# A nanobody against a DUF3263 protein

The starting design is a nanobody modelled against the helices of a DUF3263 domain-containing protein from Corynebacterium nuruki.

Target: MVDLTDRERAMLEFEHAWWHTEGAKEEEIRRRFGVEPVRYFQQLNRLIERPEAAAADPVLVRTLLARRDDA

Starting nanobody: QVQLQESGGGLVQAGGSLRLSCAASGRGFSRYSMGWFRKAPGKEREFVAAIMSSSGRIYYADSVKGRFAFSRDNAKNTVYLQMNSLKPEDTAVYYCVALRFASGPGYYVISKEYWGQGTQVTVSS

Structure prediction before any mutation:
């Protein structure tokens, strides 16, 4: 059993915040997580597939997974 | 589905320039964030540059800032990477990537990643 890291928990918490613009979110991603926005979303995409993420934040994870196939 | 085709790679002398192209096929090109990653032998794939479709902002790896320029032509469904002042350490296979973020009432949808086949860039000294 592998718990989420502090960083992974912070990513889930971060997704609950409201942002006035997408640019503001992108700047905070770089500042808070130290990665470029494209890498952050790649990491988030992998994180939401883990059962530990669903356990920690079931509503958020369910919502993001439900919307993934909307391409 | 999005299909990506890179071109423009080749052999170039140090200090030289190349322009990479990535043509996308499929629907909704303007809704995709587009980027370039590169893979050198014995190294992990690394970020080079990307445009985020949500904001329109372009981001660069520190190692290429000031030397590489990313651009996008929505009419041609194509992104470009202008590579100037090339160094031997820029030698790699360069990959184009597409990733979609869909917006809704306070939500973002993350699509499947789409990758091109890669184009080889070799910089000789």

Numbering runs sequentially along each chain, without an antibody scheme. CDR2 faces the target's acidic E22, E26 and E27, framework phenylalanines rest on its E36, V38 and R39, and CDR3 covers its F41 and Q42, reaching R67 and R68.

All structures and binding changes here are computed, and none is measured in the lab. Each mutant is compared with the best design so far, and its mutations are carried forward only if it improves on that design.

## CDR2 and CDR3 across the helices

What does M52->P/Y107->R/I110->S do? Binder M52 lies against target E26, P37, V38 and F41, I110 against F41 and N45, and Y107 has no steady partner.

Prediction: The modelled interaction gets weaker, and no reliable pose emerges. Removing two hydrophobic side chains from F41 may be responsible, but the three mutations cannot be separated.

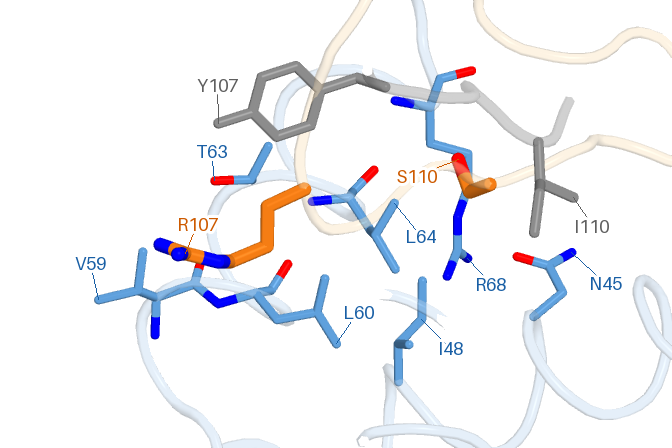
I110->S and Y107->R on the earlier pose near N45, L64 and R68, with old side chains gray, new ones orange and target residues blue. The close-ups each come from a single predicted structure, whose polar contacts are dashed; the description keeps to bonds found in a majority of the models.

How does S55->I/L99->E/Y108->F fare? Binder S55 hydrogen-bonds to target E26, L99 grazes V38 and Q42, and Y108 leans on E22 and K25.

Prediction: A large loss, with the binder's placement uncertain. Isoleucine cannot make serine's hydrogen bond, and glutamate brings charge near a hydrophobic residue; either could contribute.

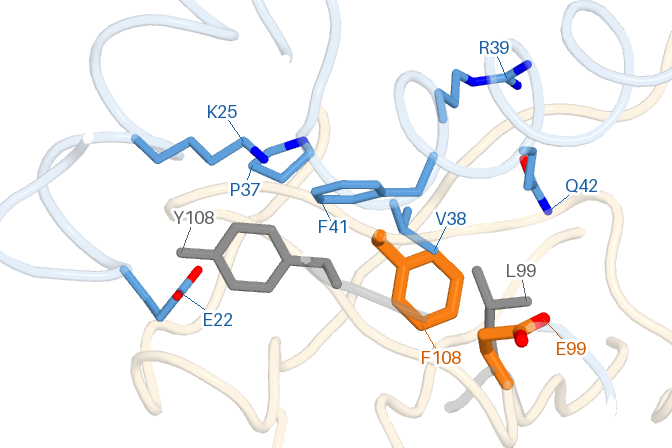
Y108->F and L99->E on the earlier pose, near target E22, K25, V38 and Q42.

What about R57->H? This CDR2 arginine forms a salt bridge with target E27 and a hydrogen bond to the G23 backbone.

Prediction: Essentially no change. Histidine only brushes E26, so the arginine's bonds seem dispensable here, or are offset by new backbone hydrogen bonds from CDR3 to target E22 and N45.

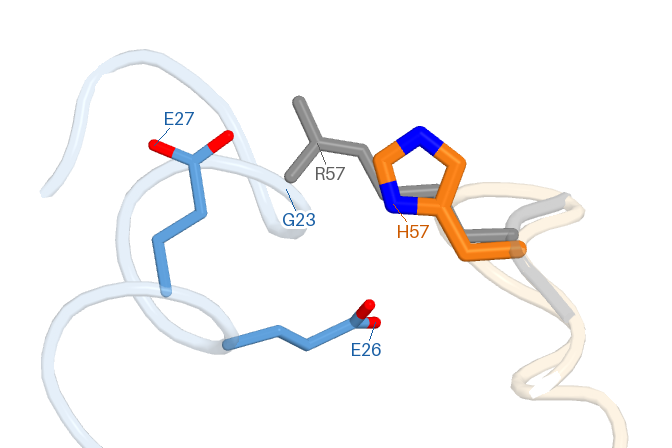
R57->H beside target G23, E26 and E27.

## CDR3 around the target's F41

What does a hydroxyl do in F101->Y? The binder's phenylalanine sits against target F41.

Prediction: The modelled interaction holds steady. Tyrosine keeps that contact and hydrogen-bonds to target K25, perhaps gaining little because water already satisfies the lysine.

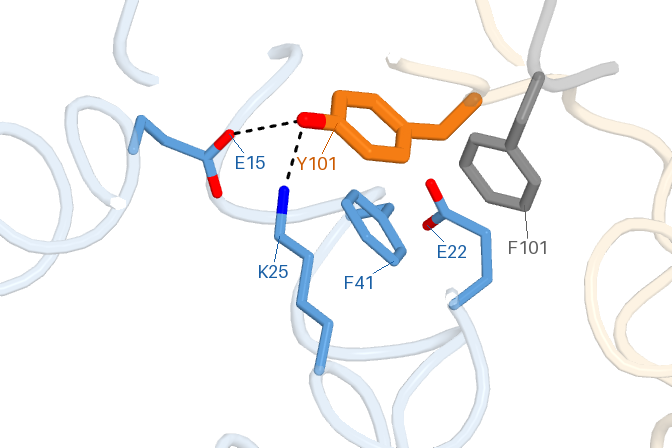
F101->Y near target K25 and F41.

Does one extra carbon matter in V109->I? The valine rests against target R67 and R68.

Prediction: The calculation has no real preference. Isoleucine touches target D69 instead, suggesting some latitude for a branched hydrophobic side chain.

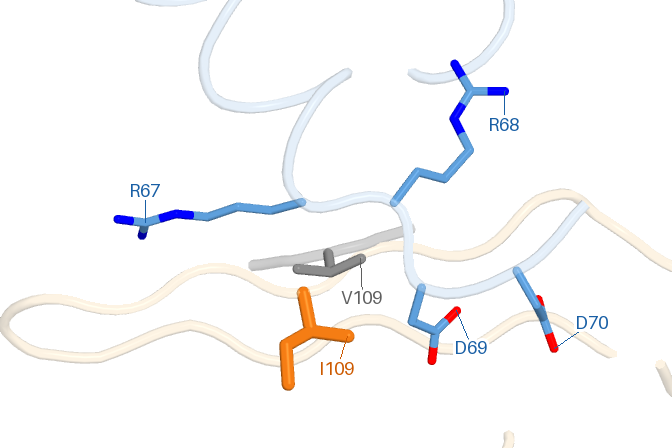
V109->I near target R67, R68 and D69.

What follows from E113->S? This CDR3 glutamate lies against target Q42.

Prediction: The modelled interaction gets much weaker, and the pose becomes unreliable. Serine may be too short to reach Q42, or the lost charge may matter.

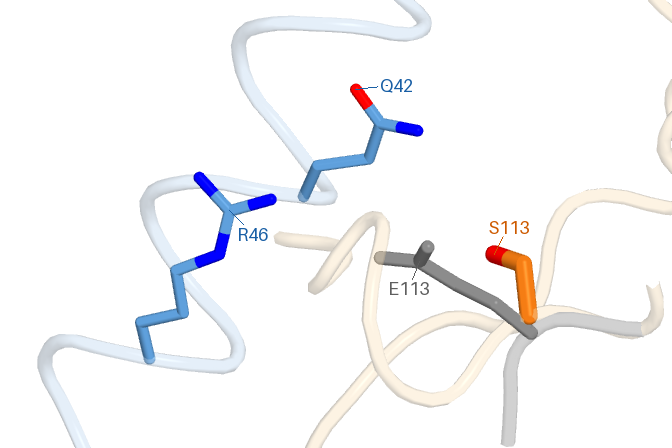
E113->S on the earlier pose, near target Q42 and R46.

What happens with I110->G, which removes the side chain touching target F41 and N45?

Prediction: The calculation disfavors it and finds no dependable pose. Glycine probably leaves F41 less covered and makes the loop more flexible.

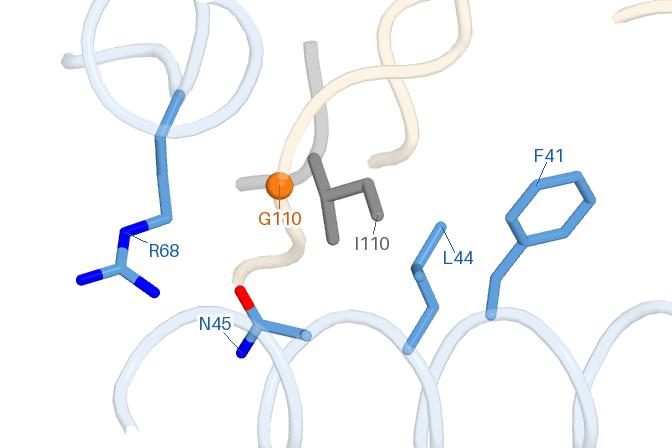
I110->G near target F41, L44 and N45.

And Y32->V/Y108->K/I110->Y? Y32, in CDR1, has no steady target contact; Y108 touches target E22 and K25, and I110 touches F41 and N45.

Prediction: A gain, and all three mutations pass into the new best design so far. K108 forms a salt bridge with target E22. Y110 lies against F41, Q42 and N45, with a backbone hydrogen bond to N45, while V32 makes no steady contact. The charge pair is a plausible cause, but this mutant alone cannot assign credit.

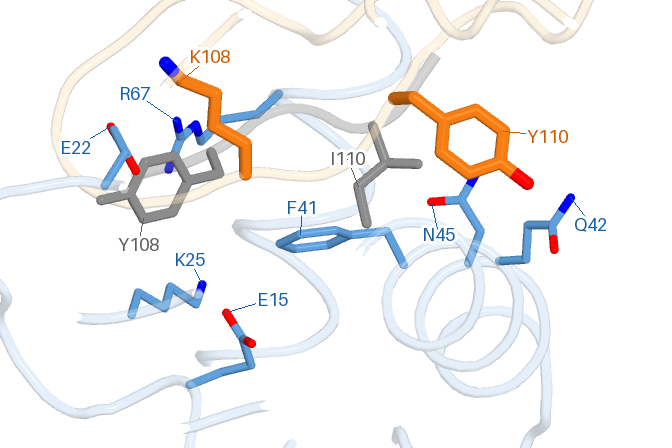
Y108->K and I110->Y near target E22, F41, Q42 and N45.

How does Y110->Q compare, putting an amide where the ring meets target F41, Q42 and N45?

Prediction: It is strongly disfavored, with no settled pose. A flexible polar side chain is probably a poor partner for the F41 ring.

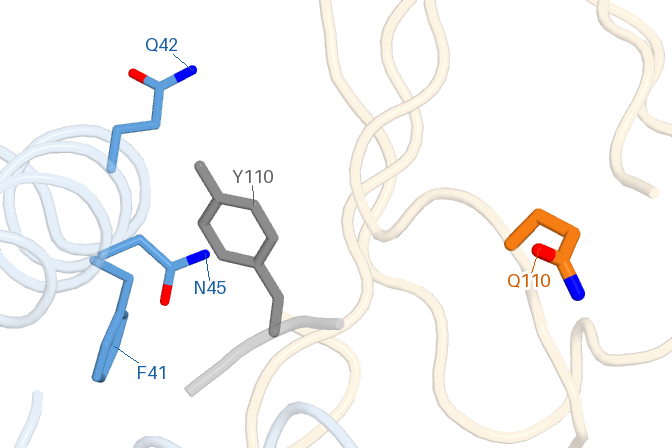
Y110->Q on the earlier pose, near target F41, Q42 and N45.

What if three rings change together, in F101->L/Y107->L/Y110->G? Binder F101 and Y110 both touch target F41, while Y107 skims E15 and R67.

Prediction: The loss is large, and the binder cannot be placed reliably. Glycine at 110 is a suspect, given its earlier result, though the leucines may contribute.

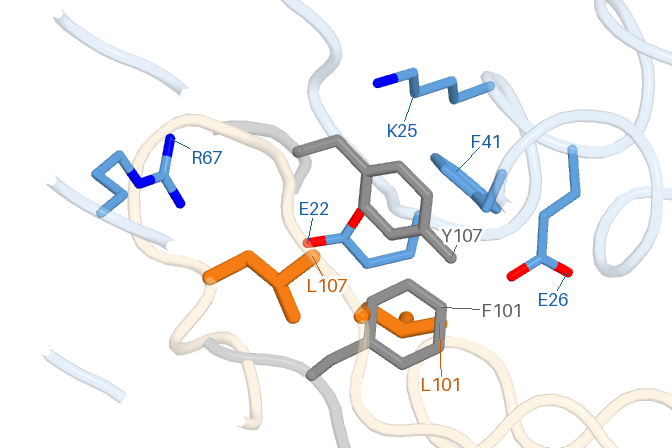
Y107->L and F101->L on the earlier pose, near target K25, F41 and R67.

## The CDR2 turn and the middle of CDR3

What comes of S54->P? The serine touches target E22 and hydrogen-bonds to E26.

Prediction: The modelled interaction is about as strong as before. Proline keeps the E22 contact but loses the hydrogen bond, which therefore seems optional, although new CDR3 backbone bonds to target R67 may compensate.

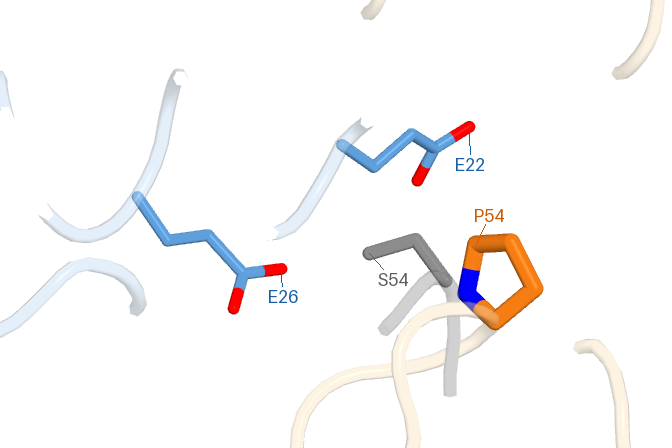
S54->P beside target E22 and E26.

What does Y110->I do, restoring the starting residue where tyrosine contacts target F41, Q42 and N45?

Prediction: The modelled interaction gets much stronger, making this the best design so far. Isoleucine touches F41 and Q42 but loses the bond to N45, so added contacts do not explain the result. Its compact hydrophobic shape may simply fit better. The earlier triple mutant apparently gained despite its tyrosine.

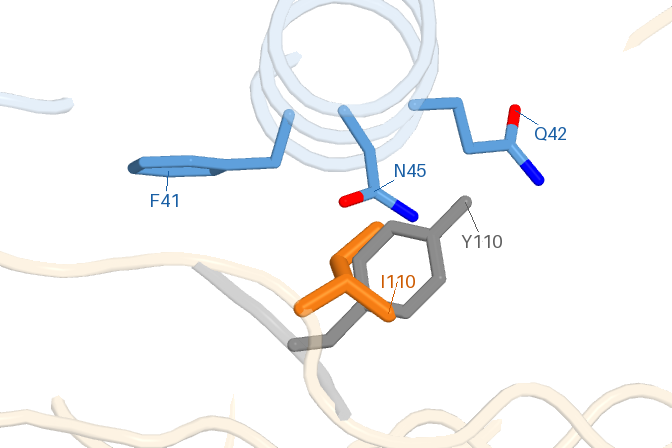
Y110->I near target F41, Q42 and N45.

What about another reversal, K108->Y? The lysine now pairs with target E22 and also lies against F41.

Prediction: The calculation disfavors it. Tyrosine keeps the F41 contact but cannot form the salt bridge, which supports a contribution from the lysine's positive charge.

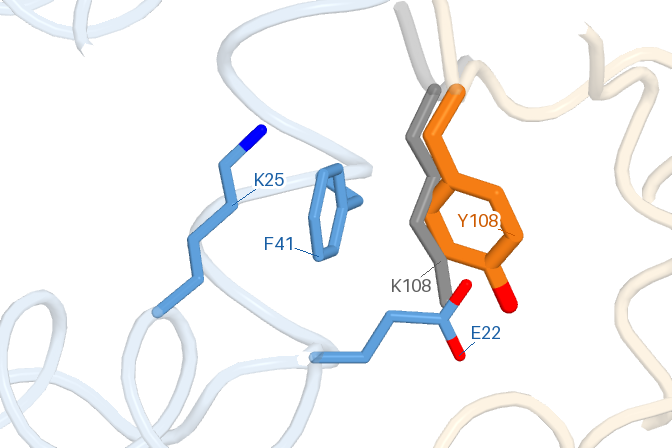
K108->Y near target E22, K25 and F41.

What is the effect of V109->S, at a valine resting on target R68?

Prediction: A large loss. Serine only skims target E15, K25, F41 and L44, while binder K108 and I110 both leave F41. Since isoleucine is tolerated at 109, a branched hydrophobic residue may help hold the loop in position.

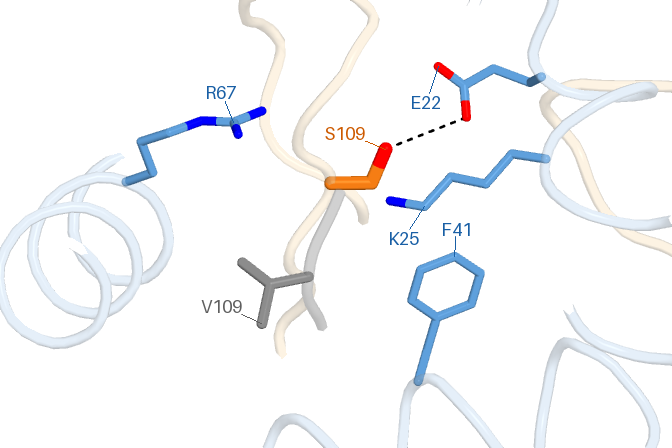
V109->S near target K25, F41 and R67, with the old binder laid onto the new pose.

How does A102->Y/K108->L/I110->T turn out? Binder A102 grazes target R67, R68 and A71; K108 contacts E22 and F41, and I110 contacts F41 and Q42.

Prediction: The modelled interaction weakens sharply. Y102 meets target R67, L108 moves to E15, L60 and L64, and T110 to L64, R67 and R68. These contacts apparently cannot replace the salt bridge and the packing on F41, though no single mutation can be blamed.

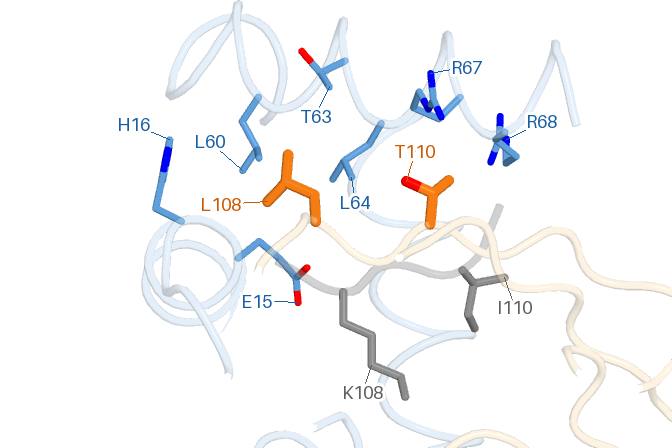
K108->L and I110->T near target L60, L64 and R68, with the old binder laid onto the new pose.

## CDR2 and the acidic patch

What happens when S55->N puts an amide in place of the hydroxyl bonded to target E26?

Prediction: It is heavily disfavored. Asparagine keeps the hydrogen bond, and binder K108 even gains a salt bridge to E26, so the contacts do not explain the loss. The turn may need a small residue here.

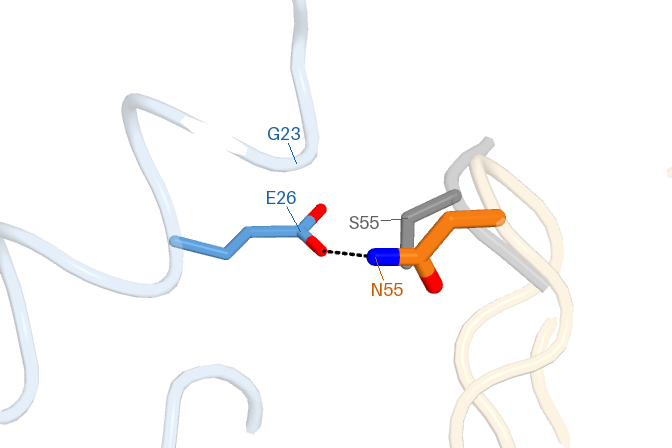
S55->N beside target G23 and E26.

What does S54->R/R57->Q/E113->Q do? Binder S54 touches target E22, R57 forms a salt bridge with E27, and E113 hydrogen-bonds to Q42.

Prediction: The modelled interaction gets far weaker. R54 still touches E22, but Q57 merely brushes E26 and Q113 hardly reaches Q42. Earlier single mutations are tolerated at 54 and 57 but not at 113, which casts suspicion on losing the glutamate without proving it.

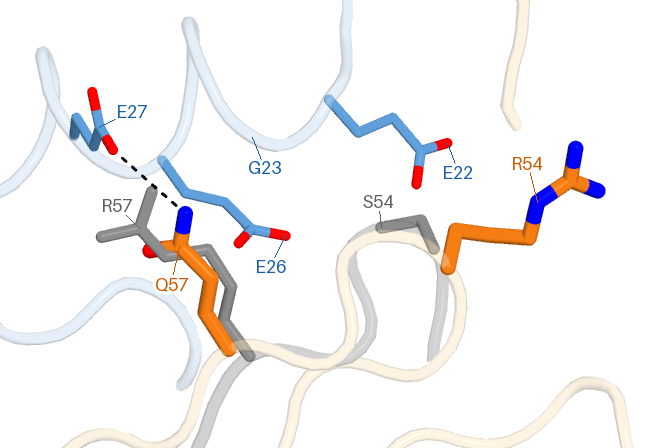
R57->Q and S54->R near target E22, E26 and E27.

## What the target wants

The best design overall carries Y32->V/Y108->K. It has a confidently modelled interface and a large predicted gain over the start.

Final nanobody: QVQLQESGGGLVQAGGSLRLSCAASGRGFSRVSMGWFRKAPGKEREFVAAIMSSSGRIYYADSVKGRFAFSRDNAKNTVYLQMNSLKPEDTAVYYCVALRFASGPGYKVISKEYWGQGTQVTVSS

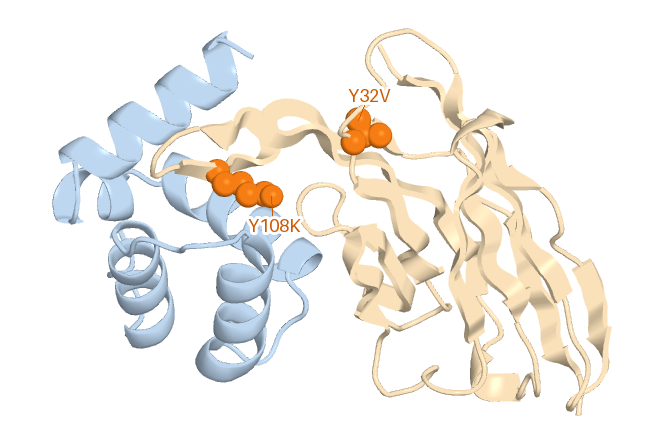
The final complex, with the target pale blue, the binder pale orange and side chains that differ from the start as orange spheres.

The predictions favor hydrophobic cover for target F41, supplied by binder M52, F101 and I110, with isoleucine preferred over tyrosine at 110. They also favor lysine at 108 opposite target E22, valine or isoleucine at 109, glutamate at 113 facing Q42, and a small serine at 55 bonded to E26. Binder F37, F47 and Y59 cover target E36 to R39 but are never varied, and V32 has no demonstrated role.

Positions 54, 57 and 101 tolerate the single mutations tried, without predicted benefit. The calculations argue against glycine or polar residues at 110, serine at 109 or 113, and a larger side chain at 55, even one that keeps the hydrogen bond.